The target is a dodecin domain-containing protein: MSVLKVIEVLANSDKSWEDAAQTAVEQASKSVKNIRSVYINEQSATVKDGKMDNYRVNVKITFEVK

The starting binder is an antibody Fv: VH: QVQLVQSGAEVKKPGASVKVSCKASGYTDTLSNINWMRQAPGQGLEWMGWIDPINGETTYADKFQGRVTFTLDTSISTAYMELSRLRSDDTAVYYCARVDDSDDVGTFALAIWGQGTLVTVSS VL: DVVMTQSPLSLPVTLGQPASISCRSSQSLVDPEGNNQLHWYLQKPGQSPQLLIYLASNRASGVPDRFSGSGSGTDFTLKISRVEAEDVGVYYCMQSLKTLRTFGQGTKLEIK

Folding the sequences together gives this model.
């Protein structure tokens, strides 16, 4: 019998929100198996000197526990 | 079931730092964020921020940014909150909390709370 | 930040009478699955907060059925059909939609 669980994972990137989300999945995969989906709950960025500096995400990662 | 047990009450002088511990016992997963709240005497609950155990990332509420640090020692299932440059208005009960491990559908309600740690800042 | 506004802030109630507490958010709390990420807590005197209602309307384990939650979007209500002495304490709503969690100011329920 398997159970789906959802966790919130924070991540950031100097490149893009897409890269930040990918980082979140990769970091989570070190701790959990069977990741099924990622949902970007929140995107934000820091700003320095009028330019976006660091891209941040809060993602919800769904995985299967067997 | 998971329990969160916090360190004992502290009395501090203004300008000092305090470090409160929050130890998980029972079933211990390393997946759920540890949230920190505080409550000044006679006042409401205030969310201070959290730490993500998966990668150590933190979010701090703006009010505490620059003065608070959350850390985690996974080897002993313990989270820490350190608040620096204490002022008398930092006198409060500090709580840690997390979601229940049996949360299968992502409710994200804080179901598990520590017993609270009173920090008193007085000259 | 999502601002959570509770009313009333003080609620004296006669034993056995109903009570109602309002919580309003500055923005919708509906997530993509259609769930309202709004939770109610009771903090009894001298105790840690305890979860009462999750996702706006679901009672946590062990919570008596005289407690009910309702509402959607930005307006939420906690009702106690018949107040008992053990219901005394401070009630808080909290949102979990945004990373930066926020609480309402609290509603202190007292027996008059």
């Amino acid at each position: 019998m398997s159970v789906l669980k959802v966790i919130e994972v924070l991540a950031n990137s100097d490149k893009s929100w897409e890269d930040a989300a990918q980082t979140a999945v990769e970091q989570a995969s070190k701790s959990v198996k069977n990741i099924r989906s990622v949902y970007i709950n929140e995107q934000s960025a820091t700003v320095k000197d009028g330019k976006m500096d660091n891209y941040r995400v809060n993602v919800k990662i769904t995985f299967e526990v067997k | 079931q998971v329990q969160l047990v916090q360190s004992g009450a502290e009395v501090k002088k203004p300008g000092a730092s305090v470090k409160v511990s929050c130890k998980a016992s029972g079933y211990t997963d390393t997946l759920s964020n540890i949230n920190w709240m505080r409550q000044a005497p006679g006042q409401g609950l205030e969310w201070m921020g959290w730490i993500d155990p998966i990668n150590g990332e933190t979010t701090y509420a703006d009010k505490f940014q620059g003065r608070v640090t959350f850390t985690l020692d996974t080897s002993i299932s313990t989270a820490y909150m350190e608040l620096s440059r204490l002022r008398s208005d930092d006198t409060a009960v500090y709580y840690c909390a997390r979601v229940d491990d049996s949360d299968d559908v992502g409710t994200f309600a804080l179901a598990i709370w520590g017993q609270g740690t009173l920090v008193t800042v007085s000259s | 930040d999502v601002v959570m506004t509770q009313s009333p802030l003080s609620l004296p109630v006669t034993l056995g009478q109903p009570a109602s507490i309002s919580c309003r958010s500055s923005q919708s709390l509906v997530d993509p699955e259609g769930n309202n990420q709004l939770h109610w807590y009771l903090q009894k005197p001298g105790q840690s907060p305890q979860l009462l209602i999750y996702l706006a309307s679901n009672r946590a384990s062990g919570v008596p059925d005289r407690f009910s939650g309702s509402g959607s979007g930005t307006d939420f209500t906690l009702k106690i059909s018949r107040v008992e002495a053990e219901d005394v304490g401070v009630y808080y709503c909290m949102q979990s939609l945004k990373t930066l969690r926020t609480f309402g100011q609290g509603t202190k329920l007292e027996i008059k």

The site spreads across the target's β-strands and the edge of its helix. On the target, I7, V9 and L10 offer hydrophobic surface, with charged K5, E8, E42 and K60 nearby. Binder residues are marked heavy or light, and numbering is sequential along each chain, without an antibody scheme. All structures and binding effects here are computed, not measured. Each step makes replacements in the parent, the best design so far.

## Step 1: heavy N33I and D52S

Heavy N33, in CDR-H1, grazes target E8, while heavy D52, in CDR-H2, lies against target L10 and hydrogen-bonds to its backbone. The variant's predicted affinity comes out about even with the parent's, so the parent stays. Isoleucine settles against target E8 and heavy D29 gains a salt bridge to target K5, but serine gives up the L10 contacts. Gains and losses may cancel.

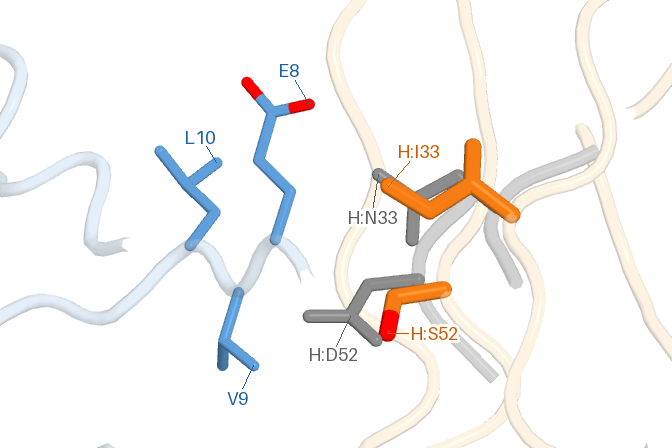
Heavy N33I and D52S with target E8, V9 and L10, showing old side chains in gray, new ones in orange and the target in blue. Only one of the repeated predictions is pictured each time, with dashes for its possible hydrogen bonds; the discussion ignores those that don't recur across predictions.

## Step 2: heavy I54F and G106V

Heavy I54, in CDR-H2, rests on target V9 and Q27, and heavy G106, in CDR-H3, skims target V6. These bulkier replacements weaken predicted binding and are dropped. No reliable bound structure emerges, so crowding at either position is only a guess.

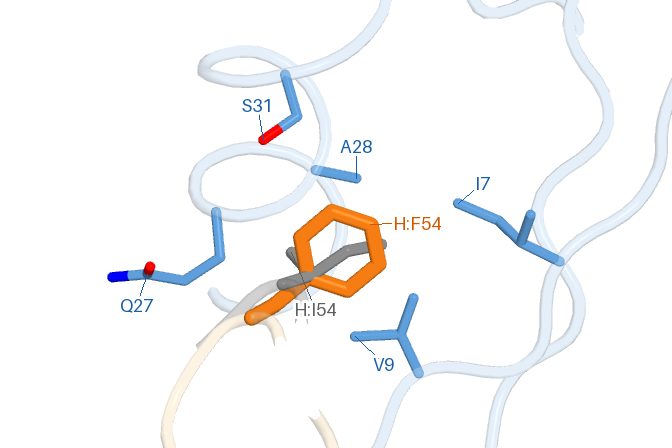
Heavy I54F with target I7, V9, Q27, A28 and S31.

## Step 3: heavy L31F

Heavy L31, in CDR-H1, contacts target I7 and V32. Here L31F keeps modelled binding about steady and is not retained. The ring preserves those contacts and reaches target K5 and F63, while heavy I54 picks up target A28. Touching more residues is evidently not enough.

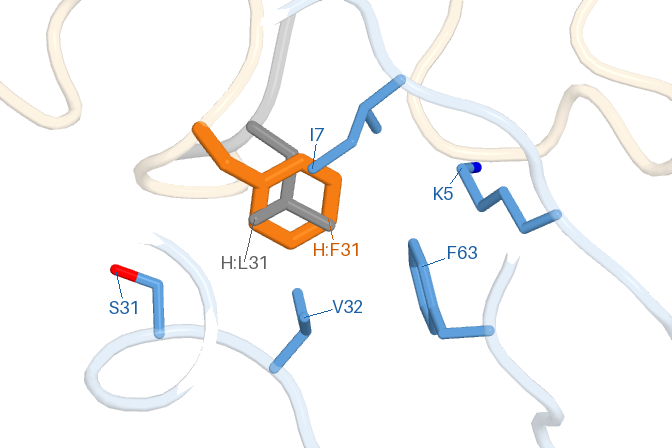
Heavy L31F with target K5, I7, S31, V32 and F63.

## Step 4: light S96A

Light S96, in CDR-L3, has no lasting target contact. The variant's computed affinity is about level with that of the parent, which stays. Alanine makes no stable contact either, suggesting that the hydroxyl is dispensable. Heavy F108 loses touch with target V6 at no apparent cost.

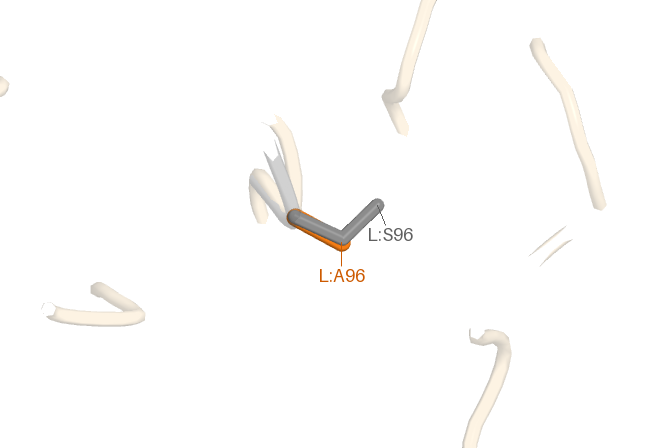
Light S96A, with no target residue close enough to draw.

## Step 5: heavy I54D and T59E

In CDR-H2, heavy I54 sits against target V9 and Q27, and heavy T59 brushes target L10 and R56. This acidic pair greatly weakens predicted binding and is discarded. The binder cannot be placed with confidence. Burying a carboxylate beside a valine is a plausible cost, although T59E may contribute.

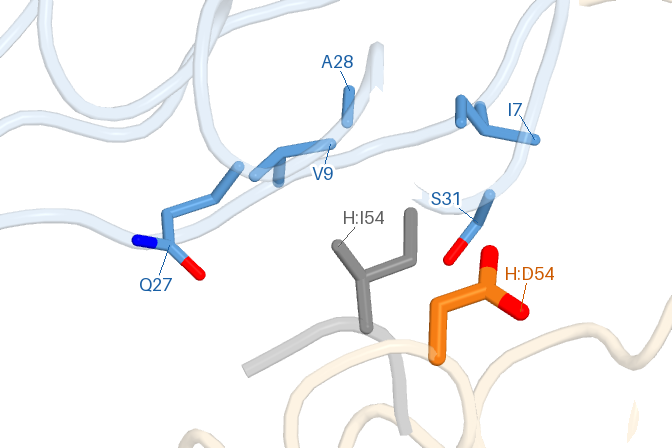
Heavy I54D, laid onto the parent's pose, with target I7, V9, Q27, A28 and S31.

## Step 6: heavy W50N and F108R

Heavy W50, in CDR-H2, covers target E8 and L10, and heavy F108, in CDR-H3, lies across target V6, E8 and K60. Here the replacements sharply lower expected binding, so the parent stands. No dependable pose remains. Broad rings probably fit these strands in a way that polar side chains cannot, but the two effects are inseparable.

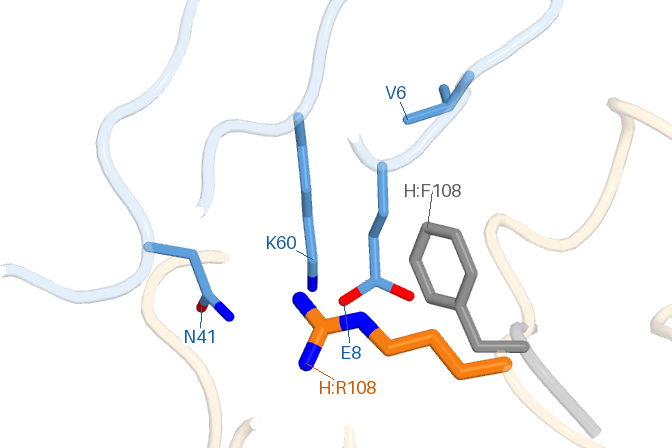
Heavy F108R, laid onto the parent's pose, with target V6, E8, N41 and K60.

## Step 7: heavy D101W and D104Q

In CDR-H3, heavy D101 hydrogen-bonds through its backbone to target K5, and heavy D104 touches target V3. Predicted affinity comes out roughly even with the parent's, and neither replacement is kept. Tryptophan retains the backbone bond and leans on target K5, I7 and F63, while glutamine lets go of target V3. The added packing may be offset, or simply worth little.

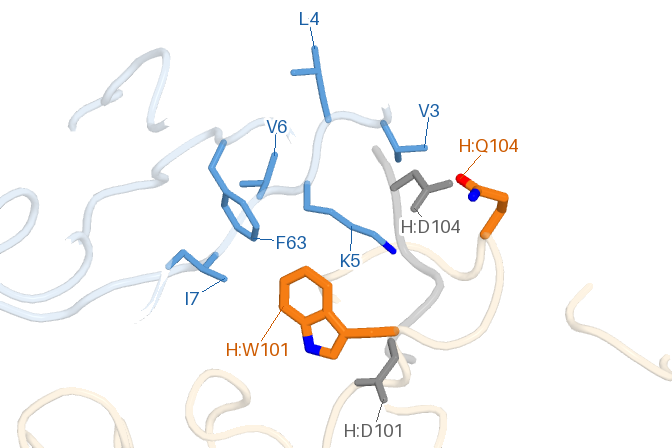
Heavy D101W and D104Q with target V3 through I7 and F63.

## Step 8: heavy L31Y

Heavy L31 lies against target I7 and V32. This CDR-H1 replacement strengthens predicted binding, and the variant becomes the parent. Tyrosine holds both contacts and adds target F63, while heavy I54 reaches target A28. Phenylalanine made these gains too, so the hydroxyl presumably matters, perhaps by suiting a partly exposed position. The contacts alone do not explain the difference.

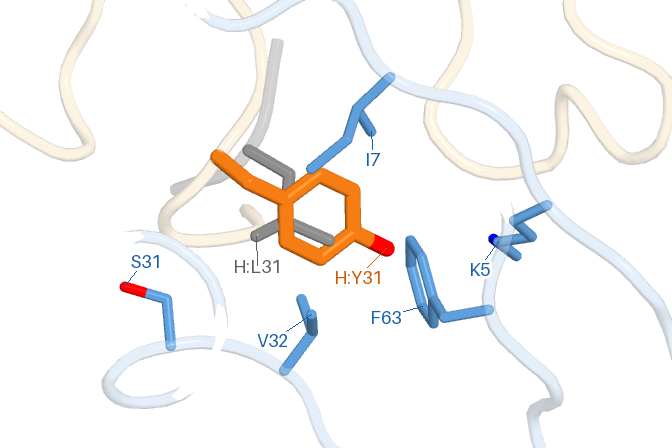
Heavy L31Y with target K5, I7, S31, V32 and F63.

## Step 9: heavy E57Q and D101Q

Heavy E57, in CDR-H2, touches target L10 and hydrogen-bonds to target N12, while the backbone of heavy D101 bonds to target K5. Here the replacements keep computed binding about steady, and the parent stays. The glutamines reproduce all these contacts, suggesting that neither negative charge is needed.

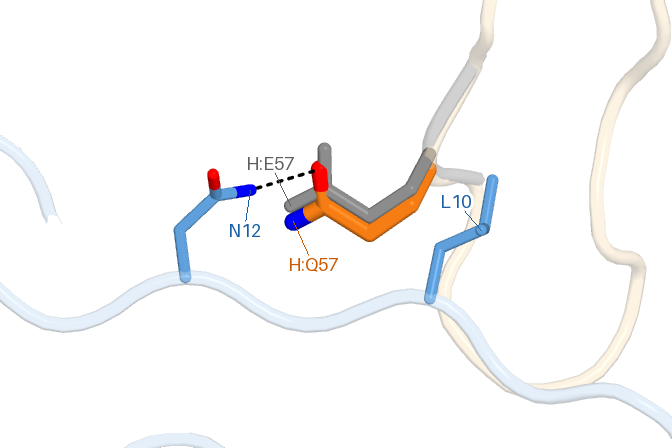
Heavy E57Q with target L10 and N12.

## Step 10: heavy F108S and light T99N

Heavy F108 now spans target V6, I7, E8 and K60. Light T99, in CDR-L3, hydrogen-bonds to target E42 and N58, and its backbone also bonds to that glutamate. The variant's predicted affinity falls far behind the parent's, and it is dropped. Its pose is uncertain. Both variants lacking the heavy F108 ring fare badly, which suggests that it matters, although each carries a second replacement.

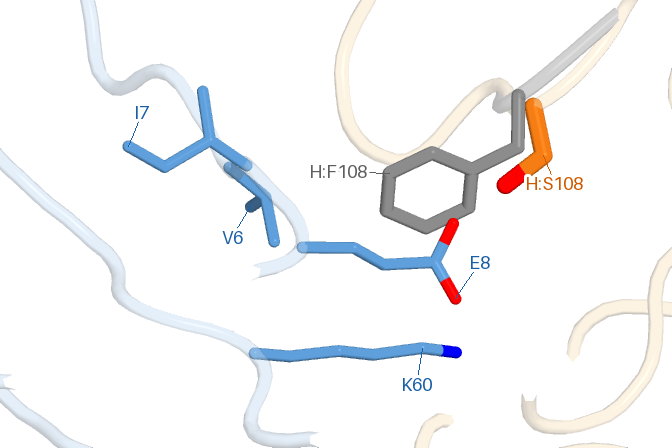
Heavy F108S, laid onto the parent's pose, with target V6, I7, E8 and K60.

## Step 11: heavy D52Q and I54F

Heavy D52 bonds to the backbone of target L10, and heavy I54 nestles against target V9, Q27 and A28. This CDR-H2 pair weakens modelled binding and is set aside. Those contacts survive and glutamine adds target V9, but heavy N55 no longer rests on target Q27. Extra bulk may shift the loop, which would also fit step 2, though I54F is not isolated in either.

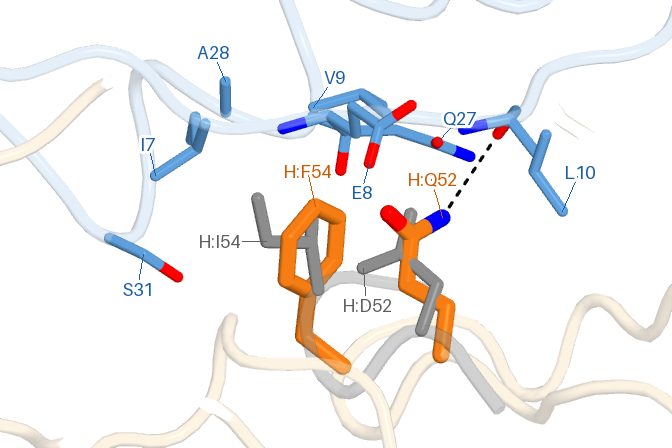
Heavy D52Q and I54F with target I7 through L10, Q27, A28 and S31.

## Step 12: heavy E57G and light P32R

Heavy E57 contacts target L10 and N12, and light P32, in CDR-L1, sits against target Y39. Here the replacements raise predicted binding, and both enter the parent. Glycine loses the bond to target N12 and only skims L10, while arginine stays against Y39. Elsewhere, heavy N33 bonds to the backbone of target E8, heavy D52 meets target V9, and heavy I54 reaches target I7. Glycine's flexibility may let CDR-H2 settle closer, but either replacement could be responsible.

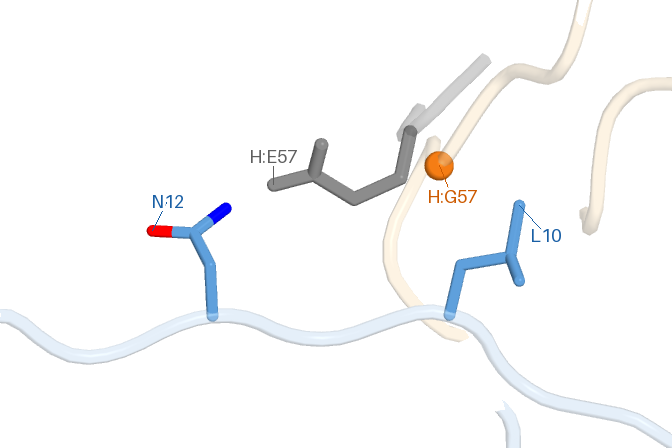
Heavy E57G with target L10 and N12.

## Step 13: heavy D52S and T58A

In CDR-H2, heavy D52 touches target V9 and bonds to the backbone of target L10, a residue that heavy T58 just grazes. The variant's predicted affinity comes out ahead, making it the new parent. Both new side chains make only glancing contact, but heavy N55 gains a hydrogen bond to target Q27. Smaller neighbors may help it align. D52S brought no net gain in step 1, so the benefit may come from T58A or depend on the surrounding sequence.

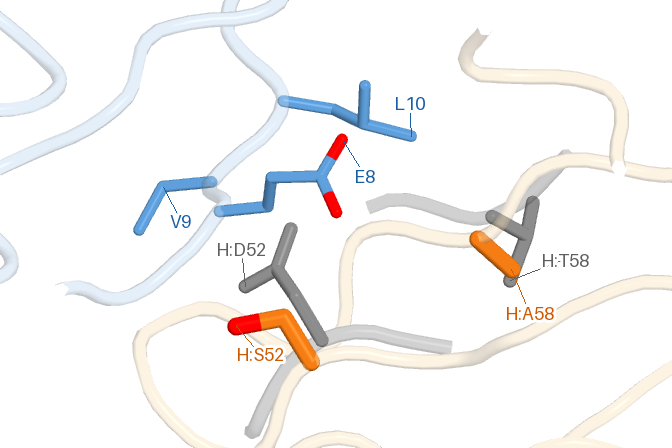
Heavy D52S and T58A with target E8, V9 and L10.

## Step 14: light Q37M

Light Q37, in CDR-L1, has no consistent target contact. This more hydrophobic replacement leaves expected binding about as is and is not adopted. Methionine only brushes target K60, probably too lightly to matter.

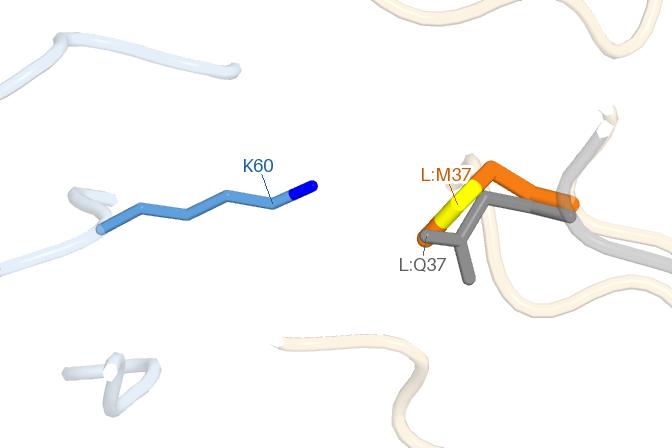
Light Q37M with target K60.

## Step 15: heavy A111D and light V30L

Neither heavy A111, in CDR-H3, nor light V30, in CDR-L1, steadily engages the target. Here the replacements keep predicted binding roughly level, and the parent stays. The new side chains also lack stable contacts, which likely explains the tolerance.

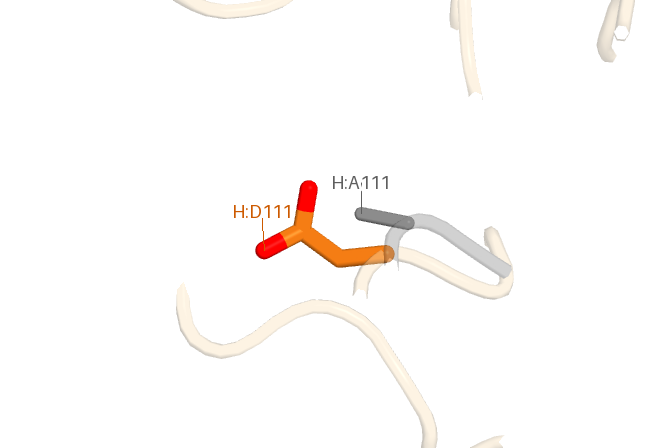
Heavy A111D, with no target residue close enough to draw.

## What the predictions favor

The best design carries heavy L31Y, D52S, E57G and T58A with light P32R, and is predicted to bind far better than the start: VH: QVQLVQSGAEVKKPGASVKVSCKASGYTDTYSNINWMRQAPGQGLEWMGWISPINGGATYADKFQGRVTFTLDTSISTAYMELSRLRSDDTAVYYCARVDDSDDVGTFALAIWGQGTLVTVSS VL: DVVMTQSPLSLPVTLGQPASISCRSSQSLVDREGNNQLHWYLQKPGQSPQLLIYLASNRASGVPDRFSGSGSGTDFTLKISRVEAEDVGVYYCMQSLKTLRTFGQGTKLEIK

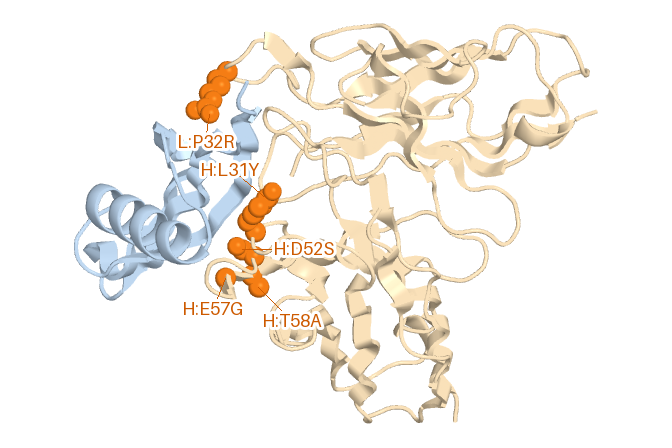
The whole final complex, with the target pale blue, the binder pale orange and side chains that differ from the start as orange spheres.

The predictions favor aromatic cover for the target's strands, with heavy W50 over target E8 and L10 and heavy F108 across target V6, I7, E8 and K60. Tyrosine at heavy 31, facing target I7, V32 and F63, is the only gain traced to a single replacement. Heavy 54 appears to suit a branched hydrophobic side chain between strand and helix.

Polar contacts complete the modelled interface. Heavy N33 bonds to the backbone of target E8, and heavy N55 to target Q27 and the backbone of L10. Light T99 bonds to target E42 and N58, and light R101 forms a salt bridge with target E8. Small residues at heavy 52, 57 and 58 are favored along with light R32 against target Y39, although these arrived in pairs.

The predictions argue against trading the central rings for polar side chains, or placing an acid or a bulky ring at heavy 54, again on the evidence of paired replacements. They give little reason to alter residues that make no steady contact, or to assume that more contacts mean higher predicted affinity.